# Designing a minibinder against a bacterial zinc-finger protein

The target is a bacterial transcription factor zinc-finger domain-containing protein, or possibly one domain of it: MIPVCPKCDVPLLILRFQEVEVDYCDRCRGLWLDAGEIEELLGPQRDDMLVRALNQPAEARPTRYLCPRCDQPLHEIPVLDVKLDRCPTGHGLWFDDGELRRVLARGGAQESVAYLNALFGKT

The starting design is an 86-residue minibinder: GKEEEELEFKIMKEIMKELLEELKEKIKDEYKEDIKILEEIFEALMKAKSSDERHEYKRIFFSLAAQVAQKSNKTLENFPFRFYKV

Backbone model:
């Protein structure tokens, strides 16, 4: 089964991002990261408060957008100055265009940000 | 700033170098002229002074690399974007 973009309903691409493979929508430039992958990209010296926000307790804020893994509605969570979409059963996170870069940059993940810029340019 | 751009440039060079080496290993004499063009594009990227120029050469490099892989019916492990198999 090929995962589809929650926003565009087109098949996702596999994007090799350093040591992880993530899912990418070529139409809207959004990204799906499976559970644990954001921590890998943030690296071993990641900010504990940022990680806690990414893993905050469930609060029902359903959206119309579906999880690419299980088709349940994604729930909106506030992280820093952005609102991310999270699978309520823990499959992963959806980042709209530019949101992953902002989270990684705020988290001090300089190498991961440089990798994004090398692939996509600055946005 | 300047440090971020140099790290970006280092990563760009490494991705393209790995992809170029994979193409040379997998692609036979039939496409050697395409490989030579890819080498010239990589050399041009290495001489480029601005971030905009570097991204332009990268884009051209990836476009041609994808075409060569398609023509030769080869899968490139070092290509950053791949389709799911149906």
């Amino acid at each position: 089964m090929i995962p589809v973009c929650p926003k565009c309903d087109v098949p996702l691409l596999i994007l090799r991002f350093q040591e992880v493979e993530v899912d990418y929508c070529d139409r809207c430039r959004g990204l799906w990261l499976d559970a644990g992958e954001i921590e890998e990209l943030l690296g071993p010296q990641r900010d504990d408060m940022l990680v806690r926000a990414l893993n905050q307790p469930a609060e029902a804020r359903p959206t119309r957008y579906l999880c690419p893994r299980c088709d349940q509605p994604l729930h909106e969570i506030p992280v820093l100055d952005v609102k991310l979409d999270r699978c309520p059963t823990g499959h992963g996170l959806w980042f709209d265009d530019g949101e992953l870069r902002r989270v990684l940059a705020r988290g001090g993940a300089q190498e991961s940000v440089a990798y994004l810029n090398a692939l996509f340019g600055k946005t | 700033g300047k440090e971020e751009e140099e790290l970006e440039f280092k990563i760009m060079k490494e991705i393209m170098k790995e992809l170029l080496e994979e193409l040379k290993e997998k692609i036979k004499d039939e496409y050697k002229e395409d490989i030579k063009i890819l080498e010239e594009i990589f050399e041009a990227l290495m001489k480029a002074k601005s971030s905009d120029e570097r991204h332009e050469y990268k884009r051209i490099f990836f476009s041609l690399a994808a075409q060569v892989a398609q023509k030769s019916n080869k899968t490139l492990e070092n290509f950053p974007f791949r389709f799911y198999k149906v």

The site has two parts. Binder helices 1 and 3 meet a target helix around A114, Y115, A118 and L119, while the binder's C-terminal loop runs along the target strand from L13 to R16. All structures and effects described here come from computational prediction, not measurement.

Each trial changes the incumbent, the best binder so far, and is judged against it. Residues belong to the binder unless identified as the target's.

1. The first trial combines N78L, F83R and Y84H. N78 hydrogen-bonds through its backbone to target R16, F83 rests on target L13, and Y84 lies among target I2, P3, L12 and I14 while hydrogen-bonding to target D23. The predicted interface after these changes is much less stable. The variant cannot be placed reliably, so its contacts are unknown, but losing two large aromatic rings probably costs nonpolar packing.

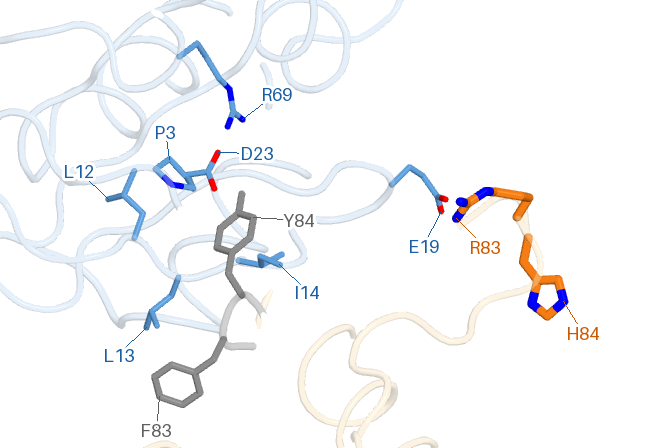
Y84H and F83R laid onto the incumbent's pose near target L13, I14 and D23, with old side chains gray, new ones orange and target residues blue. Dashes in these pictures mark polar contacts in a single prediction; the text counts only contacts that most of the models share.

2. H55F replaces a histidine that touches target A118 and hydrogen-bonds to the backbone of target N117. P80K replaces a proline that pairs backbones with target R16 and contacts target L119. With both in place, the binder is predicted to underperform the incumbent by a wide margin. No dependable pose emerges. The loop may need proline's rigidity, and phenylalanine cannot supply histidine's hydrogen bond.

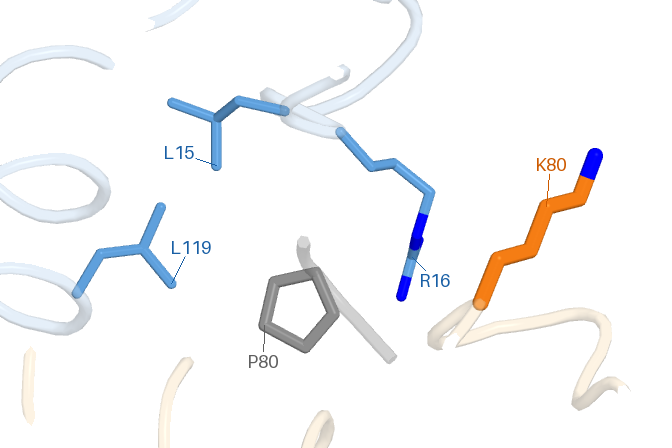
P80K laid onto the incumbent's pose, beside target L15, R16 and L119.

3. E5Y, E18M and Y84F alter, respectively, a salt bridge to target K122, a light contact with target R16 and the tyrosine bonded to target D23. Computed binding is much weaker. The new geometry is uncertain, but two carboxylates and a hydroxyl are gone, so lost polar pairing is a reasonable explanation.

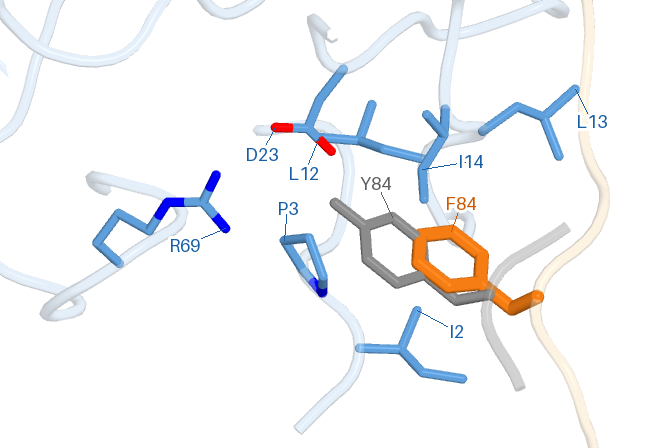
Y84F among target I2, P3, L12, I14 and D23.

4. E8N and E18K replace glutamates in helix 1 that lie against target N117 and graze target R16, respectively. The variant's affinity is estimated to be far lower than the incumbent's. Its contacts cannot be assigned. K18 might repel target R16, and the shorter, neutral N8 might fit the target helix less well.

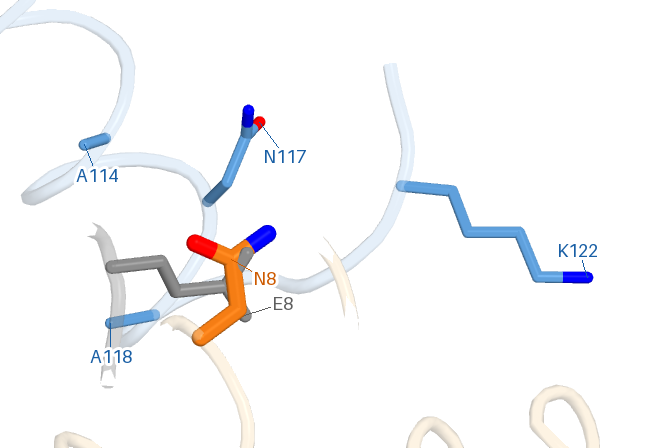
E8N beside target A114, N117, A118 and K122.

5. I15F enlarges a side chain that leans on target Y115, while Y84F removes the hydroxyl facing target D23. The pair is expected to weaken the complex greatly, and its pose is unresolved. Crowding at position 15 is possible. Y84F, shared with trial 3, is also a suspect, though neither trial isolates it.

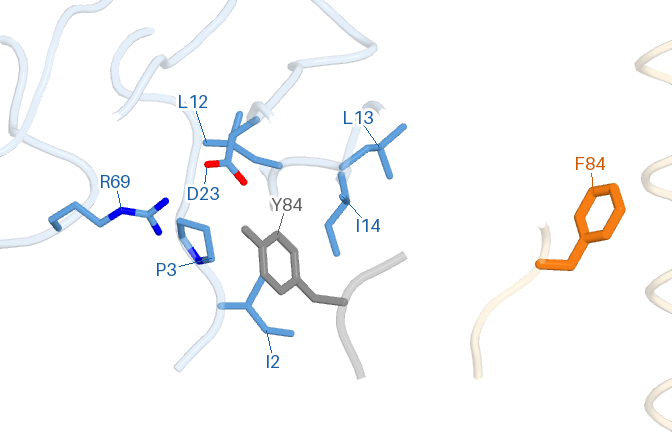
Y84F laid onto the incumbent's pose, near target P3, L12, I14 and D23.

6. F83L and Y84K replace the ring on target L13 and the ring among target I2, P3, L12, I14 and D23. The predicted effect is unfavorable. L83 still meets target L13, and K84 keeps target P3 and I14 while forming a salt bridge with target D23. Contact with target I2 and L12 is lost, suggesting that a charge pair does not make up for tyrosine's broad packing.

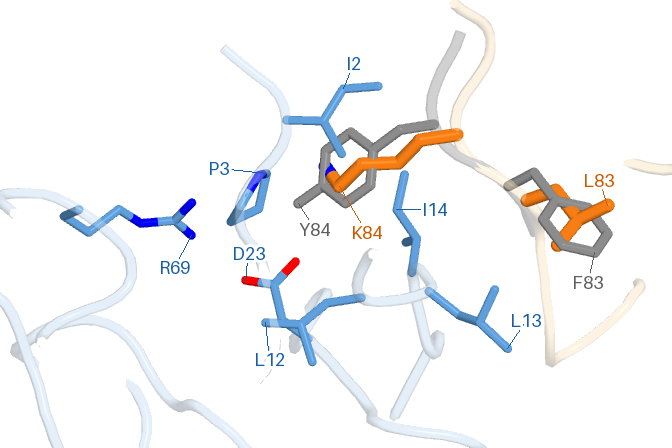
Y84K and F83L with target I2, P3, L12, L13, I14 and D23.

7. E8L changes the glutamate against target N117, and N78S the residue whose backbone bonds to target R16. The modelled interface is much less stable, with no trustworthy placement. Serine could offer the same backbone bond, so the cause may be the missing carboxylate or an altered loop shape.

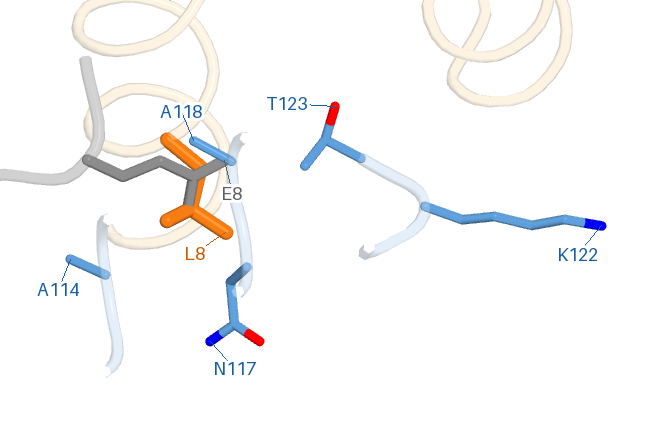
E8L near target A114, N117, A118 and K122.

8. Q67S changes a helix 3 residue without lasting target contact, and F83P replaces the ring on target L13. With these in place, the binder is predicted to outperform the incumbent, and both are carried forward. S67 stays out of the interface, and P83 only brushes target L13 and I14, so contacts do not explain the gain. Proline may hold the loop in a shape suited to the target strand, although S67 could also contribute.

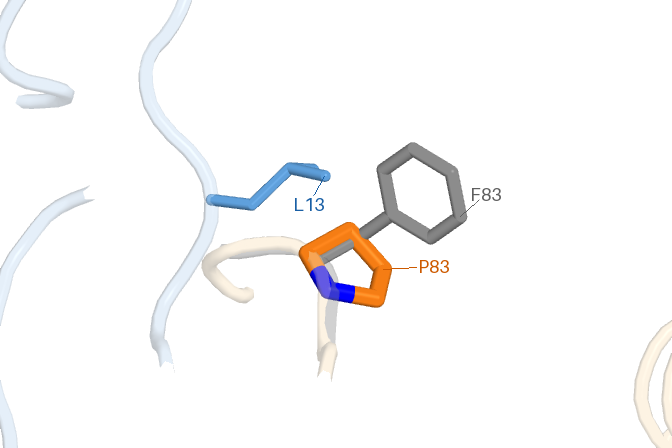
F83P beside target L13.

9. E8K reverses the charge next to target N117, and P83S replaces the proline that skims target L13 and I14. The computation gives much weaker binding and no reliable arrangement. Lysine may be unwelcome near target K122, while serine may loosen the loop.

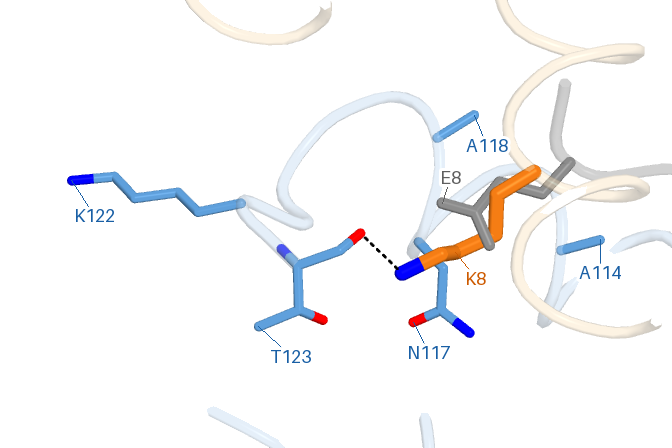
E8K near target N117, A118 and K122.

10. E33K and E39K in helix 2 accompany F62Y in helix 3. None of the original residues contacts the target consistently. Affinity is estimated to be far lower than the incumbent's. The pose is uncertain, and the known contacts offer no explanation. The charge reversals could disturb the binder's own fold, or the added hydroxyl could sit poorly near target L119.

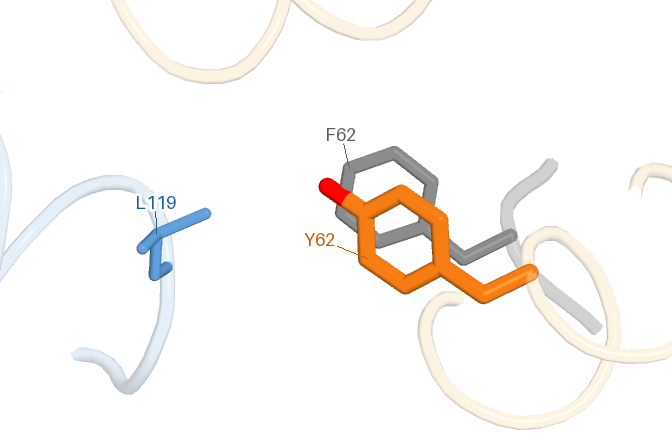
F62Y near target L119.

11. K58I removes an amine that hydrogen-bonds to the backbone of target A118 and L119, and Y84K replaces the tyrosine bonded to target D23. Together they are expected to weaken the complex severely. The new contacts are undetermined. Lost tyrosine packing would agree with trial 6, but the share due to K58I cannot be separated.

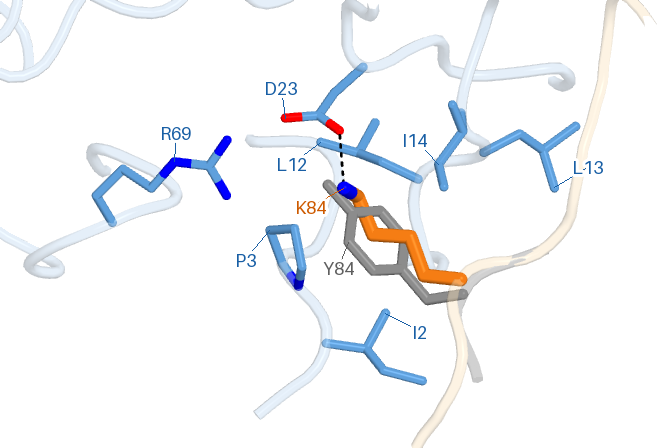
Y84K among target I2, P3, L12, I14 and D23.

12. H55M changes a histidine now resting against target A118 and G121, and P80R changes the proline at target R16 and L119. The prediction is strongly unfavorable, and the binder finds no settled position. As in trial 2, a flexible, positive residue replaces proline near target R16, which could cost shape and add repulsion. Both trials also remove H55, however.

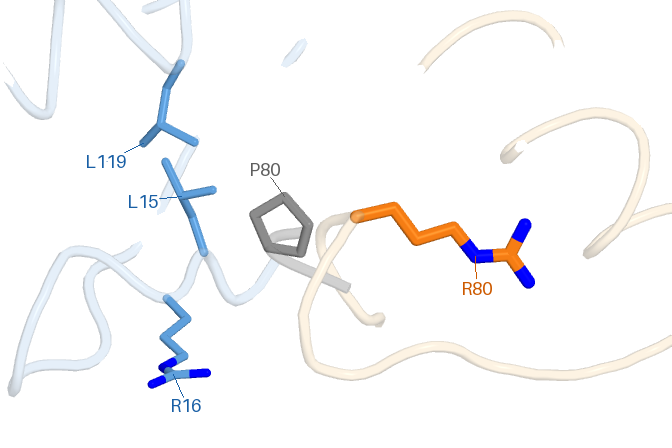
P80R beside target L15, R16 and L119.

13. E8R, M12F and P80A alter residues that touch target N117, A118 and L119, respectively. The resulting interface is predicted to be much less stable, and its geometry is unclear. Charge reversal, a bulky ring against target A118 and a more flexible loop are all plausible causes.

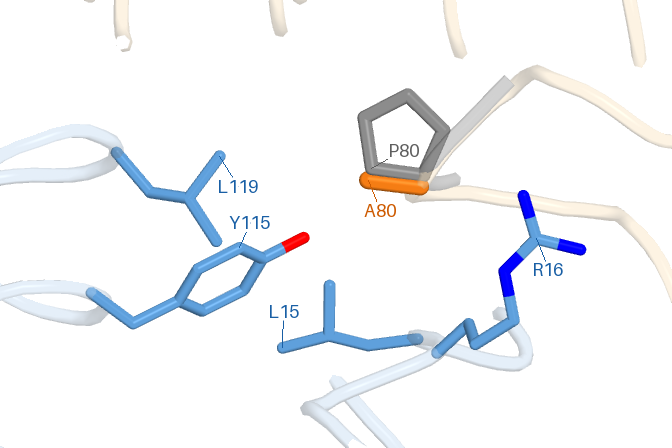
P80A with target L15, R16, Y115 and L119.

14. H55K replaces the histidine against target A118 and G121, and K58L the lysine bonded to the backbone of target A118 and L119. With both in place, the binder is predicted to underperform the incumbent. K55 keeps only target G121, and L58 just reaches target A118. The salt bridge to target K122 passes from E5 to E4, while L7 gains target E111 and F62 gains target L119. These additions apparently fail to offset the losses at the end of the target helix.

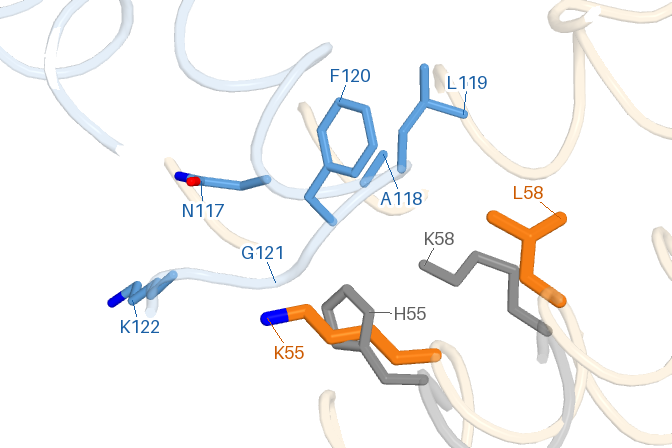
H55K and K58L beside target residues N117 through K122.

15. E8Q and E18T neutralize the glutamate at target N117 and another that now forms a salt bridge with target R16. F81Y adds a hydroxyl to the ring nestled among target L15, Y24 and F120. Computed binding is far weaker, with no credible pose. Burying a hydroxyl in that largely nonpolar pocket may be costly, as may losing either charge.

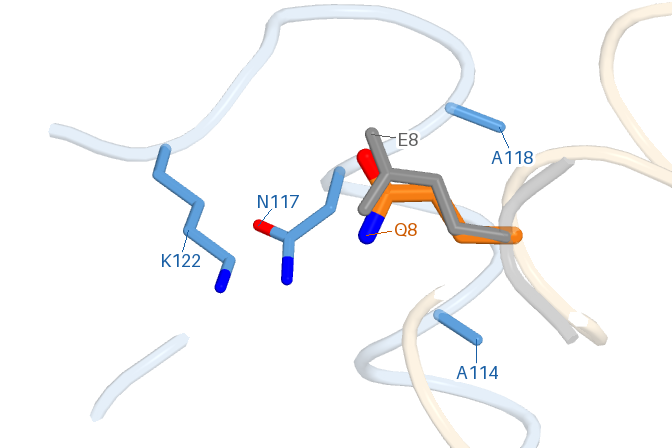
E8Q beside target A114, N117, A118 and K122.

16. G1N, K58M and F62L come together. Of the original residues, only K58 engages the target steadily, through the backbone of target A118 and L119. Affinity is estimated to be higher than the incumbent's, and all three changes are carried forward. M58 lightly touches target A118 and L119, L62 grazes target L119, and N1 makes no lasting contact. H55 trades its packing against target A118 for a hydrogen bond to the backbone of target N117. Nonpolar side chains may suit the surroundings of target L119, though no single change can take the credit.

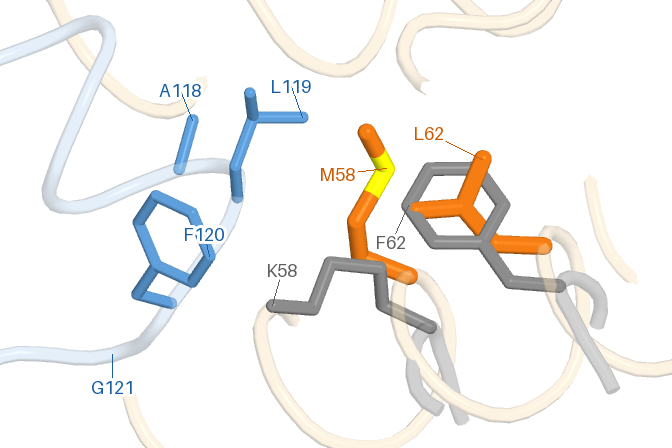
K58M and F62L near target A118, L119, F120 and G121.

17. I15L changes the isoleucine on target Y115, and M58V shortens the methionine that brushes target A118 and L119. The pair is expected to leave the complex about as stable as before, so the incumbent stays. L15 lightly meets target L119 instead, and V58 grazes target A118. H55 gains contact with target F120 and moves its hydrogen bond to the backbone of target G121. This region seems able to accommodate modest aliphatic swaps.

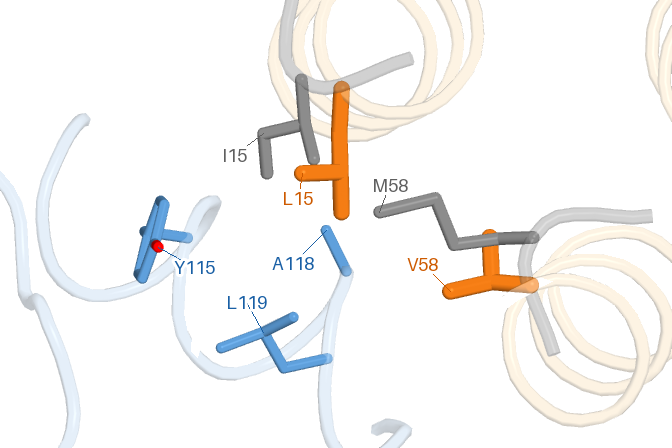
I15L and M58V with target Y115, A118 and L119.

18. L7K replaces a leucine lying against target Q110 and A114, and Q70R changes a residue outside the regular interface. The predicted effect is unfavorable. K7 retains only slight contact with target A114, R70 finds no steady partner, and the salt bridge from E5 to target K122 disappears. Lysine probably covers the small nonpolar surface of target A114 less well than leucine.

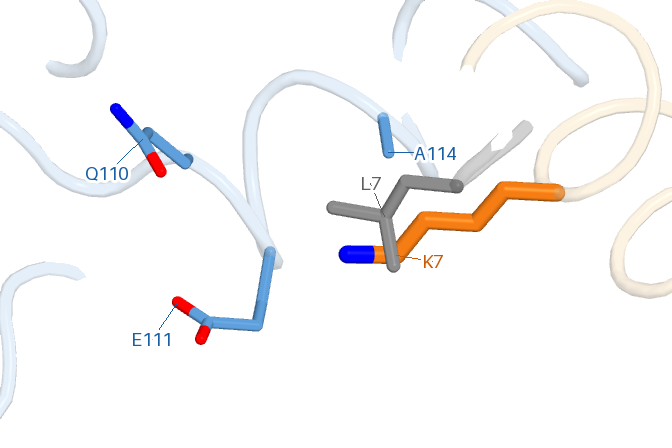
L7K beside target Q110, E111 and A114.

19. E4D and E8D shorten two acidic side chains. E4 grazes target Q110, while E8 contacts target A114 and hydrogen-bonds to target N117. The modelled interface after these changes is less stable. D4 keeps its light contact, and D8 touches both partners but loses the hydrogen bond, which suggests that reach matters at position 8 even when charge is preserved.

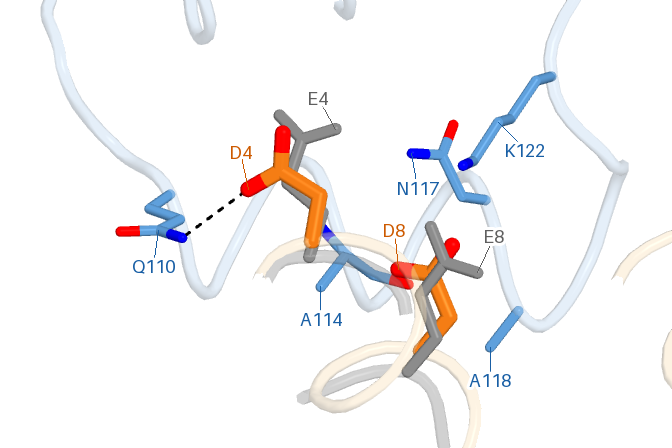
E8D and E4D with target Q110, A114, N117 and K122.

The best design comes from trial 16. It carries G1N, K58M, F62L, Q67S and F83P, has a confidently modelled interface, and is predicted to be far better than the start: NKEEEELEFKIMKEIMKELLEELKEKIKDEYKEDIKILEEIFEALMKAKSSDERHEYMRIFLSLAASVAQKSNKTLENFPFRPYKV

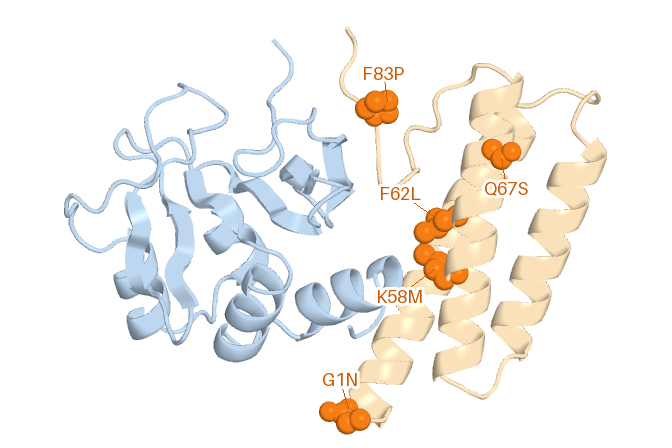
The whole final complex, with the target pale blue, the binder pale orange and the side chains that differ from the start as orange spheres.

Along the target helix, the predictions favor a nonpolar face made of L7, I11, M12 and I15, covering target A114, Y115 and A118. Glutamates border it, with E5 pairing with target K122, E8 with target N117 and E18 with target R16. Near the end of that helix, they favor histidine at 55 and the combination of methionine at 58 with leucine at 62.

Along the target strand, the predictions favor a loop that bonds through its backbone, from N78 and P80 to target R16 and from R82 to target I14, with prolines at 80 and 83 probably setting its shape. F81 supplies a nonpolar ring for target L15, Y24 and F120, and R82 a positive charge for target E21. Y84 provides both broad packing and a hydrogen bond to target D23.

Because every trial combines changes, warnings about single positions remain inferences. With that limit, the predictions argue against shortening, neutralizing or reversing the charge of E8, putting lysine at 7, or replacing H55, P80 or Y84.